# Binding an exposed strand with an antibody

How does a protein grip a surface where backbone polar groups, lysines and tyrosine rings lie side by side? It must cover the greasy parts while replacing the hydrogen bonds that the polar parts make with water. That is the problem posed to an antibody Fv by our target, a gamma-butyrobetaine hydroxylase-like N-terminal domain-containing protein from Verrucomicrobiota.

The target: MKPTDIQIIGEEMAIKWDNGDESFVRLAKLRKACPCAGCKGEMDVMGNLYKGPDRPYKLSSFRIRTIKYVGGYAIQPTWEDDHSSGLFAFDYLRAVADSPGDE

The starting antibody: VH: QVQLVQSGAEVKKPGASVKVSCKASGYTFTRFAINWMRQAPGQGLEWMGWILPNNGDTTYADKFQGRVTFTLDTSISTAYMELSRLRSDDTAVYYCARGERRGGTFLDFAIWGQGTLVTVSS VL: DVVMTQSPLSLPVTLGQPASISCRSSQSLGPYIENHQRHWYLQKPGQSPQLLIYELSNRLSGVPDRFSGSGSGTDFTLKISRVEAEDVGVYYCMQVLLSSFTFGQGTKLEIK

HC and LC denote the antibody's heavy and light chains, each numbered sequentially. All structures and outcomes here are model predictions, and experiments might disagree.

## LC CDR3 and the HC loops

What would you expect from HC asparagine 54 to phenylalanine with LC leucine 98 to tryptophan? HC Asn54 has no lasting contact, while LC Leu98 rests against target Pro3, Thr4, Asp5, Ile6, Tyr69 and Phe90. Predicted binding weakens. No reliable pose emerges, though tryptophan may crowd that patch.

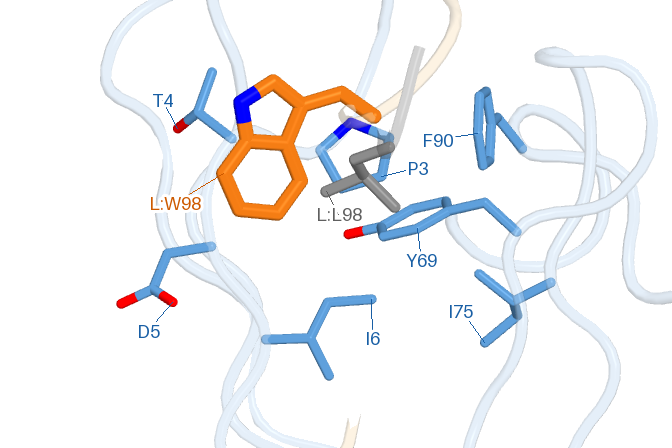
LC leucine 98 to tryptophan, old side chain gray and new orange, with target residues including Pro3, Ile6, Tyr69 and Phe90 in blue. Only one of the repeated predictions is pictured each time, with dashes for its possible hydrogen bonds; the discussion ignores those that don't recur across predictions.

At the same two sites, would HC asparagine 54 to tryptophan with LC leucine 98 to isoleucine be a step backward? No, a predicted step forward, and this candidate becomes the current lead. HC Trp54 reaches target Tyr73, while LC Ile98 keeps leucine's partners except Asp5. Added aromatic contact or a better aliphatic fit could be responsible.

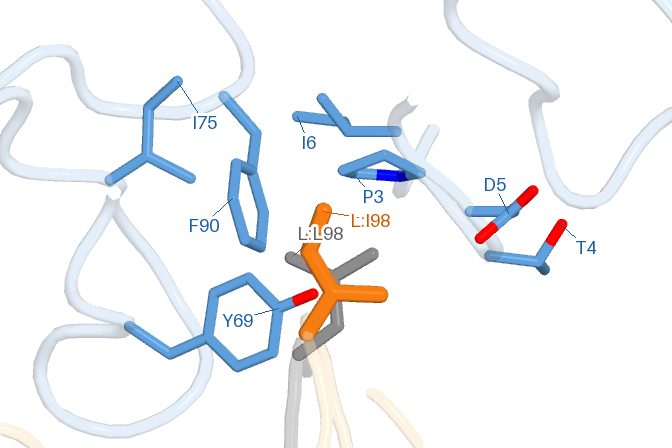
LC leucine 98 to isoleucine, with target Pro3, Ile6, Tyr69 and Phe90.

Is HC glutamate 100 to arginine deleterious, when the glutamate makes no regular target contact? Yes, severely so in the prediction. Contacts do not explain it; reversing the charge might disturb the loop.

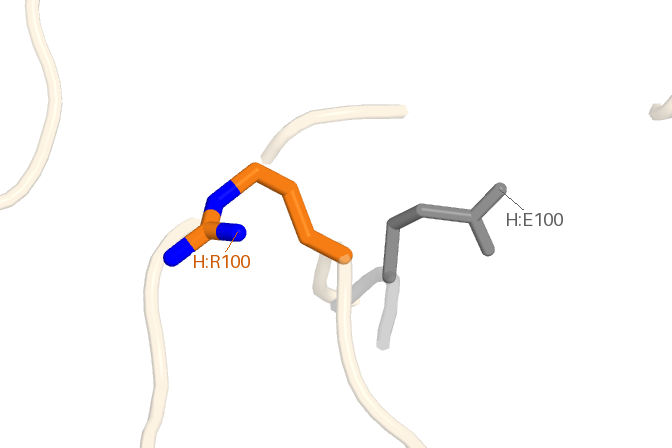
HC glutamate 100 to arginine, overlaid on the earlier pose, with no target residue close enough to draw.

LC Ser99 touches target Lys2 and Phe90, and LC Phe101 covers target Gly71 and Gly72. What should LC serine 99 to phenylalanine with LC phenylalanine 101 to valine do? Modelled binding falls sharply, leaving no convincing pose. Glycines leave backbone open to a flat ring, which valine probably cannot replace, but either mutation could be responsible.

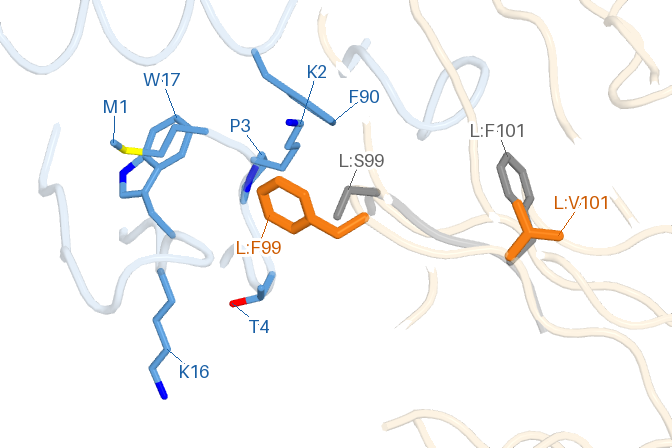
LC serine 99 to phenylalanine and phenylalanine 101 to valine, overlaid on the earlier pose near target Lys2, Pro3 and Phe90.

HC Gly104 grazes target Lys68 and Gln76, while LC Ile98 occupies the patch around target Ile6 and Phe90. Would HC glycine 104 to histidine with LC isoleucine 98 to tryptophan set us back? Yes, predicted binding worsens greatly. The pose is uncertain, and suspicion again falls on tryptophan's bulk, although the HC loop may need glycine's flexibility.

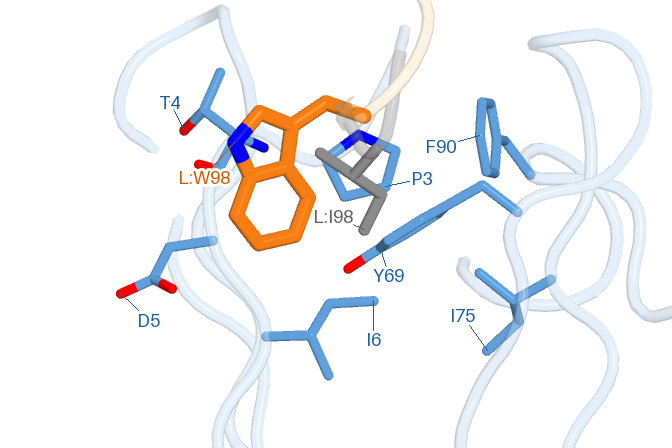
LC isoleucine 98 to tryptophan, with target Ile6, Tyr69 and Phe90.

## From target Lys68 to Tyr73

LC Gln37 lies against target Lys68 and Tyr69 and hydrogen-bonds to the tyrosine's backbone; LC Leu97 only brushes that tyrosine. Is LC glutamine 37 to leucine with LC leucine 97 to valine harmful? Yes, the computed loss is large. There is no dependable pose, but a leucine side chain cannot make that hydrogen bond, a plausible cost.

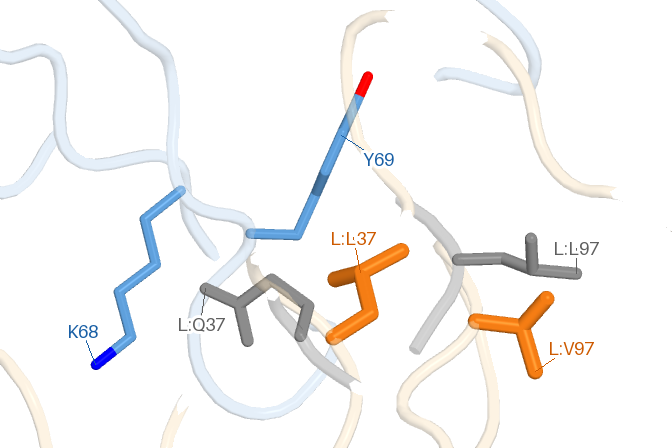
LC glutamine 37 to leucine and leucine 97 to valine, with target Lys68 and Tyr69.

What do you expect from LC glutamine 37 to tyrosine with HC tryptophan 54 to leucine, replacing that same glutamine and the ring against target Tyr73? The model expects weaker binding and settles on no pose. Tyrosine's hydroxyl may be misplaced for the backbone bond, and leucine offers less surface than tryptophan.

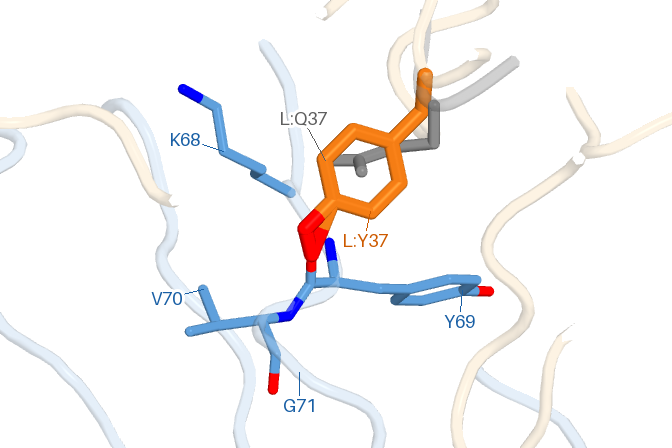
LC glutamine 37 to tyrosine, with target Lys68 through Gly71.

HC Phe106 covers target Val70 and Gly71. Would HC phenylalanine 106 to asparagine with LC glutamine 37 to phenylalanine lose ground? Yes, a great deal, by prediction. With the pose unresolved, we can only infer a double mismatch: an amide facing valine, and a nonpolar ring facing polar backbone.

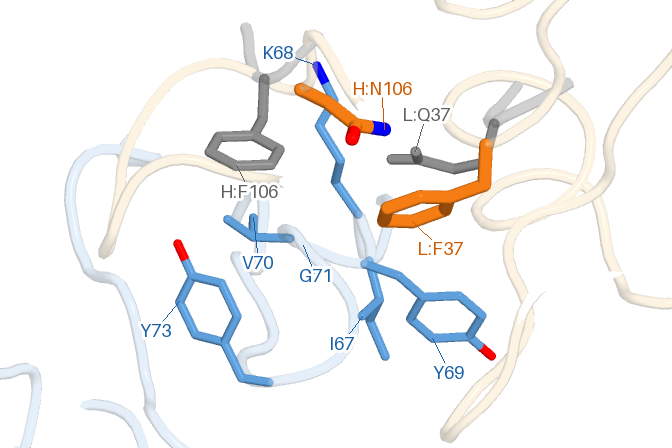
LC glutamine 37 to phenylalanine and HC phenylalanine 106 to asparagine, overlaid on the earlier pose near target Lys68 through Gly71.

HC Arg101 just reaches target Leu87. Is HC arginine 101 to leucine deleterious alongside HC phenylalanine 106 to tryptophan, which enlarges the ring on target Val70? Yes, computed binding declines. HC Leu101 finds no stable partner, and HC Trp106 keeps target Val70 but not Gly71. The larger ring may fit poorly, or the lost charge may matter.

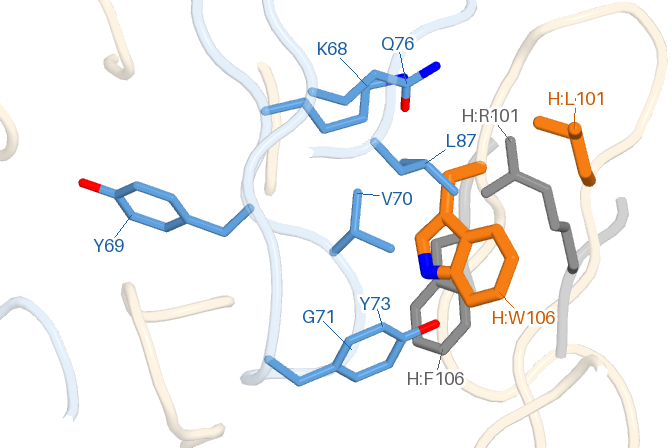
HC arginine 101 to leucine and phenylalanine 106 to tryptophan, with target Val70, Gly71 and Leu87.

HC Ala33 meets target Tyr73, and LC Ile33 meets target Ile67 and Tyr69. What would HC alanine 33 to leucine with LC isoleucine 33 to phenylalanine do, if anything? Predicted binding becomes much weaker. No trustworthy pose results; perhaps one or both sites lack room.

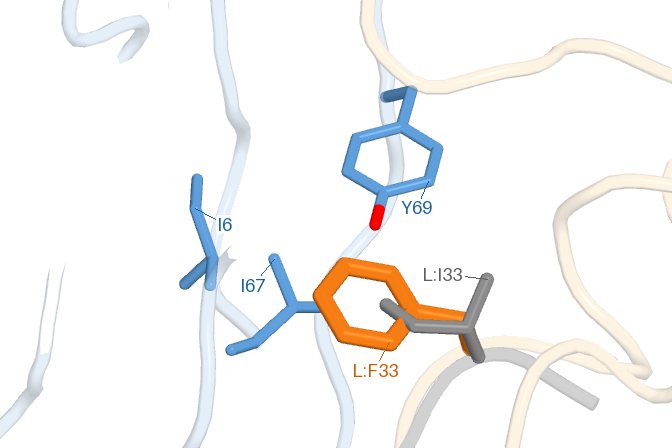
LC isoleucine 33 to phenylalanine, with target Ile6, Ile67 and Tyr69.

## The CDR3 loops and their neighbours

Would HC arginine 101 to tyrosine with LC serine 99 to glutamine be a step backward? Recall that the arginine skims target Leu87 and the serine adjoins target Lys2 and Phe90. Yes, modelled binding worsens. The pose is unclear, but both candidates that enlarge LC Ser99 suffer, suggesting limited space.

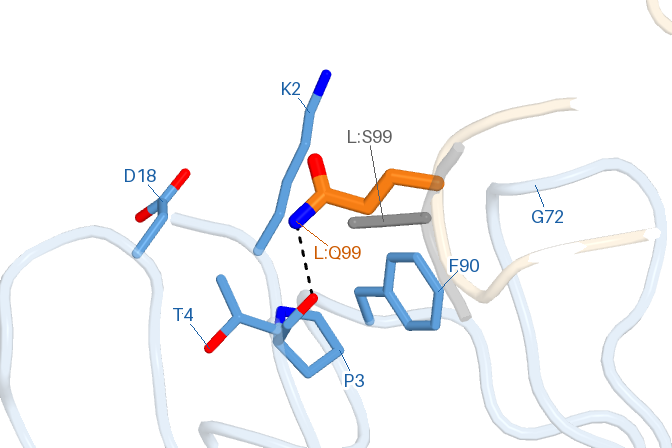
LC serine 99 to glutamine, with target Lys2, Pro3 and Phe90.

LC Val96 leans on target Tyr69. Is LC valine 96 to arginine detrimental? Yes, according to the model. Arginine keeps that contact and bonds to the tyrosine's backbone, and LC His36 gains target Lys68. However, HC Ala33 and Trp50 lose target Tyr73, and HC Trp50 loses its bond to target Gly72. Accommodating arginine apparently costs more across the interface than it earns locally.

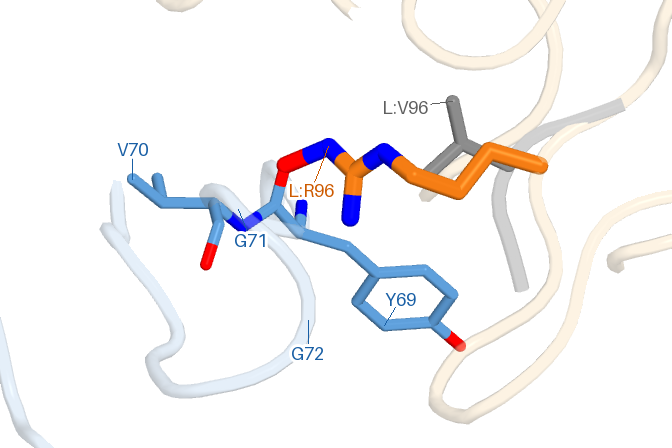
LC valine 96 to arginine, with target Tyr69 through Gly72.

What would you predict for HC tryptophan 54 to leucine with LC isoleucine 98 to methionine, altering contacts with target Tyr73 and the Ile6 patch respectively? Computed binding drops steeply, with no credible pose. Losing the ring, introducing a more flexible chain, or both may loosen the fit.

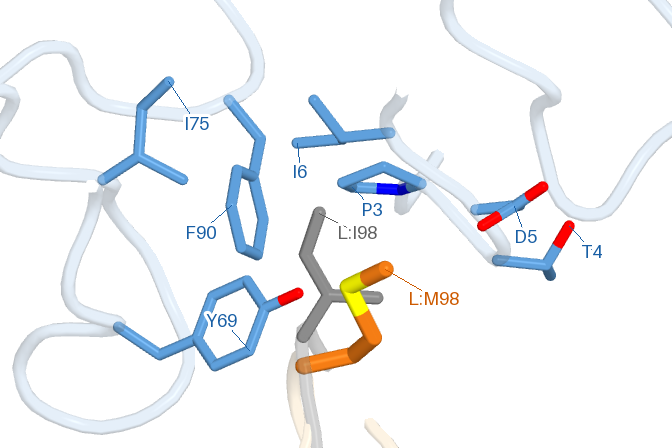
LC isoleucine 98 to methionine, with target Ile6, Tyr69 and Phe90.

HC Thr59 contacts target Lys2, and HC Asp108 lightly touches target Gly71. Would HC threonine 59 to valine with HC aspartate 108 to serine be a setback? Yes, a large predicted one. Such modest contacts hardly explain it, though these polar groups may support the loops' shapes.

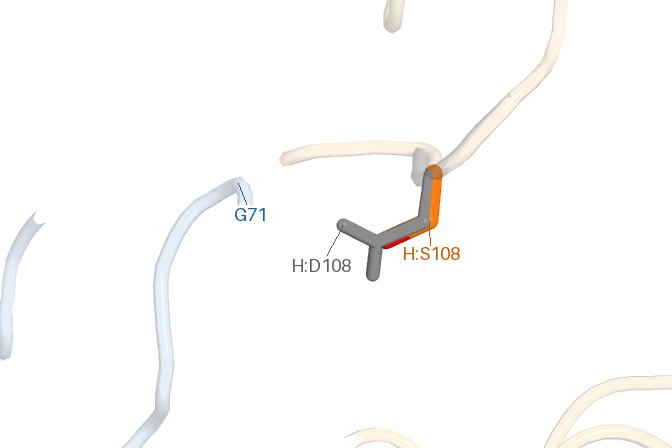
HC aspartate 108 to serine, overlaid on the earlier pose beside target Gly71.

Is reverting HC tryptophan 54 to asparagine, together with LC glutamine 37 to isoleucine, deleterious? The outgoing residues engage target Tyr73 and the Lys68–Tyr69 segment respectively. Yes, expected binding is weaker. No firm pose is available, but losing the aromatic contact or the backbone bond could account for it.

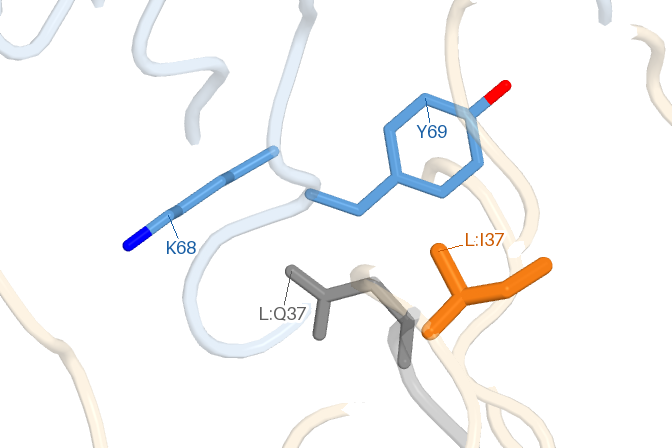
LC glutamine 37 to isoleucine, with target Lys68 and Tyr69.

## Around target Tyr69 and Val70

What should LC isoleucine 33 to valine do, trimming a side chain that touches target Ile67 and Tyr69? Probably nothing: predicted binding is about the same, and the current lead stays. Valine retains only Tyr69, while HC Thr59 gains a hydrogen bond to target Lys2, possibly compensating.

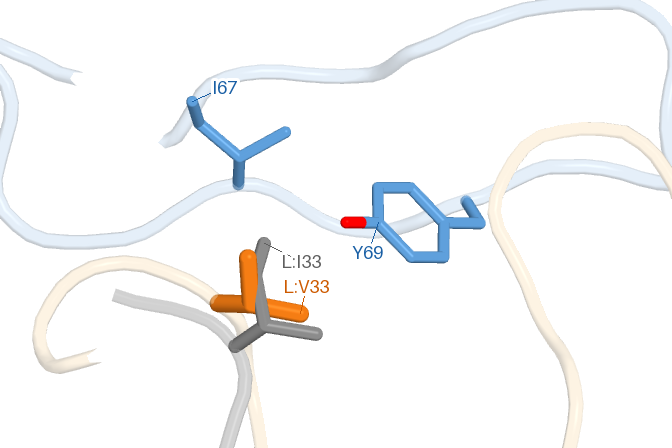
LC isoleucine 33 to valine, with target Ile67 and Tyr69.

Would HC phenylalanine 106 to leucine, removing the ring over target Val70 and Gly71, be a step backward? No, a large predicted step forward, giving a new current lead. Leucine keeps Val70; elsewhere, target Lys2 leaves LC Ser99 and forms a salt bridge with HC Asp57. A smaller hydrophobic side chain may let the antibody seat better.

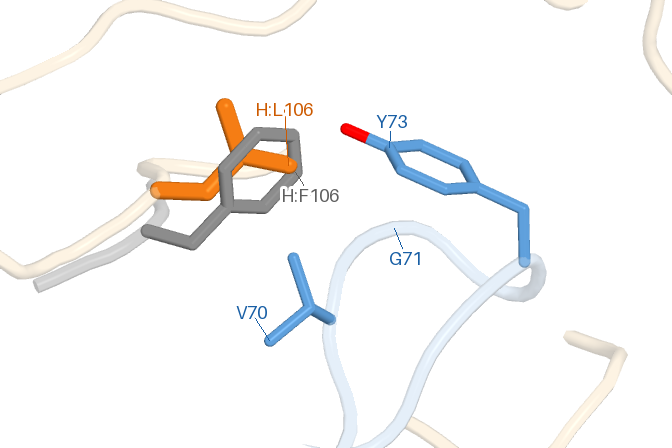
HC phenylalanine 106 to leucine, with target Val70, Gly71 and Tyr73.

HC Arg31 has no consistent target partner, and LC Leu29 scarcely reaches target Tyr69. Is HC arginine 31 to asparagine with LC leucine 29 to arginine deleterious? No, it is predicted to be advantageous, and both mutations are kept. LC Arg29 lies against target Tyr69, while HC Asn31 remains unengaged. Arginine's long, flat-ended side chain plausibly suits the ring, although neither mutation is tested alone.

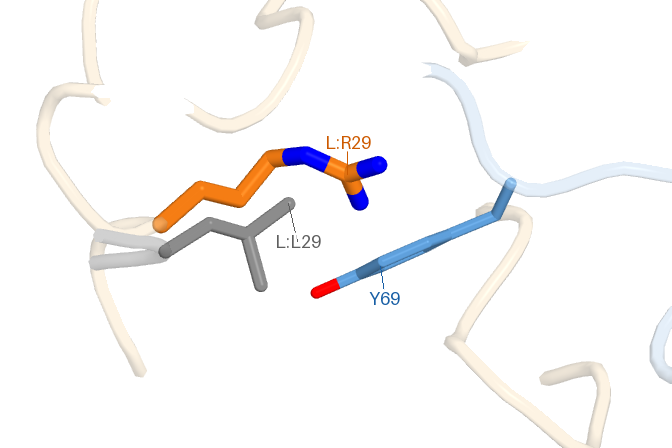
LC leucine 29 to arginine, with target Tyr69.

## The whole interface

The best design carries HC Asn31, Trp54 and Leu106 with LC Arg29 and Ile98. It is predicted to bind far better than the start, with a confidently modelled interface.

Its sequence: VH: QVQLVQSGAEVKKPGASVKVSCKASGYTFTNFAINWMRQAPGQGLEWMGWILPWNGDTTYADKFQGRVTFTLDTSISTAYMELSRLRSDDTAVYYCARGERRGGTLLDFAIWGQGTLVTVSS VL: DVVMTQSPLSLPVTLGQPASISCRSSQSRGPYIENHQRHWYLQKPGQSPQLLIYELSNRLSGVPDRFSGSGSGTDFTLKISRVEAEDVGVYYCMQVLISSFTFGQGTKLEIK

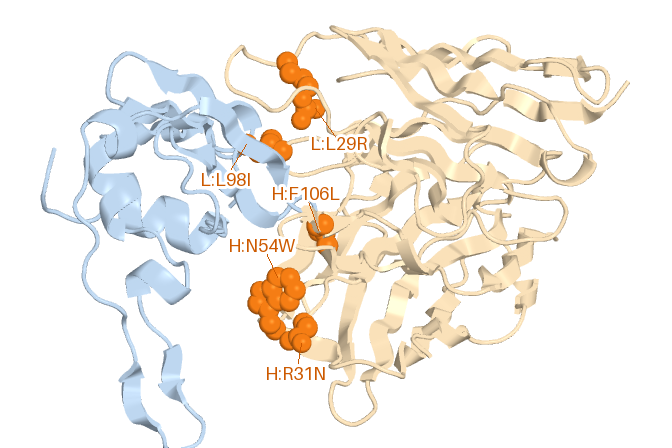
The final complex, target pale blue and antibody pale orange, with mutated side chains as orange spheres.

So what does this target want? Along its strand, the predictions favor polar partners: LC Tyr32 and Glu34 pairing backbones with target Ile67, LC Gln37 bonding to the backbone of target Tyr69, and LC Glu55 countering target Lys68. Another acid, HC Asp57, meets target Lys2.

Around these, they favor medium aliphatic side chains, most clearly HC Leu106 on target Val70 and, less certainly, LC Ile98 by target Ile6 and Phe90. Broad side chains appear to suit the tyrosines and glycines: HC Trp50 and Trp54 on target Tyr73, LC Arg29 on target Tyr69, and LC Phe101 over target Gly71 and Gly72.

The predictions disfavor arginine at HC 100 or LC 96. On the weaker evidence of paired mutations, they also discourage tryptophan at LC 98, enlarging LC Ser99, and exchanging LC Gln37 for a hydrophobic or aromatic residue.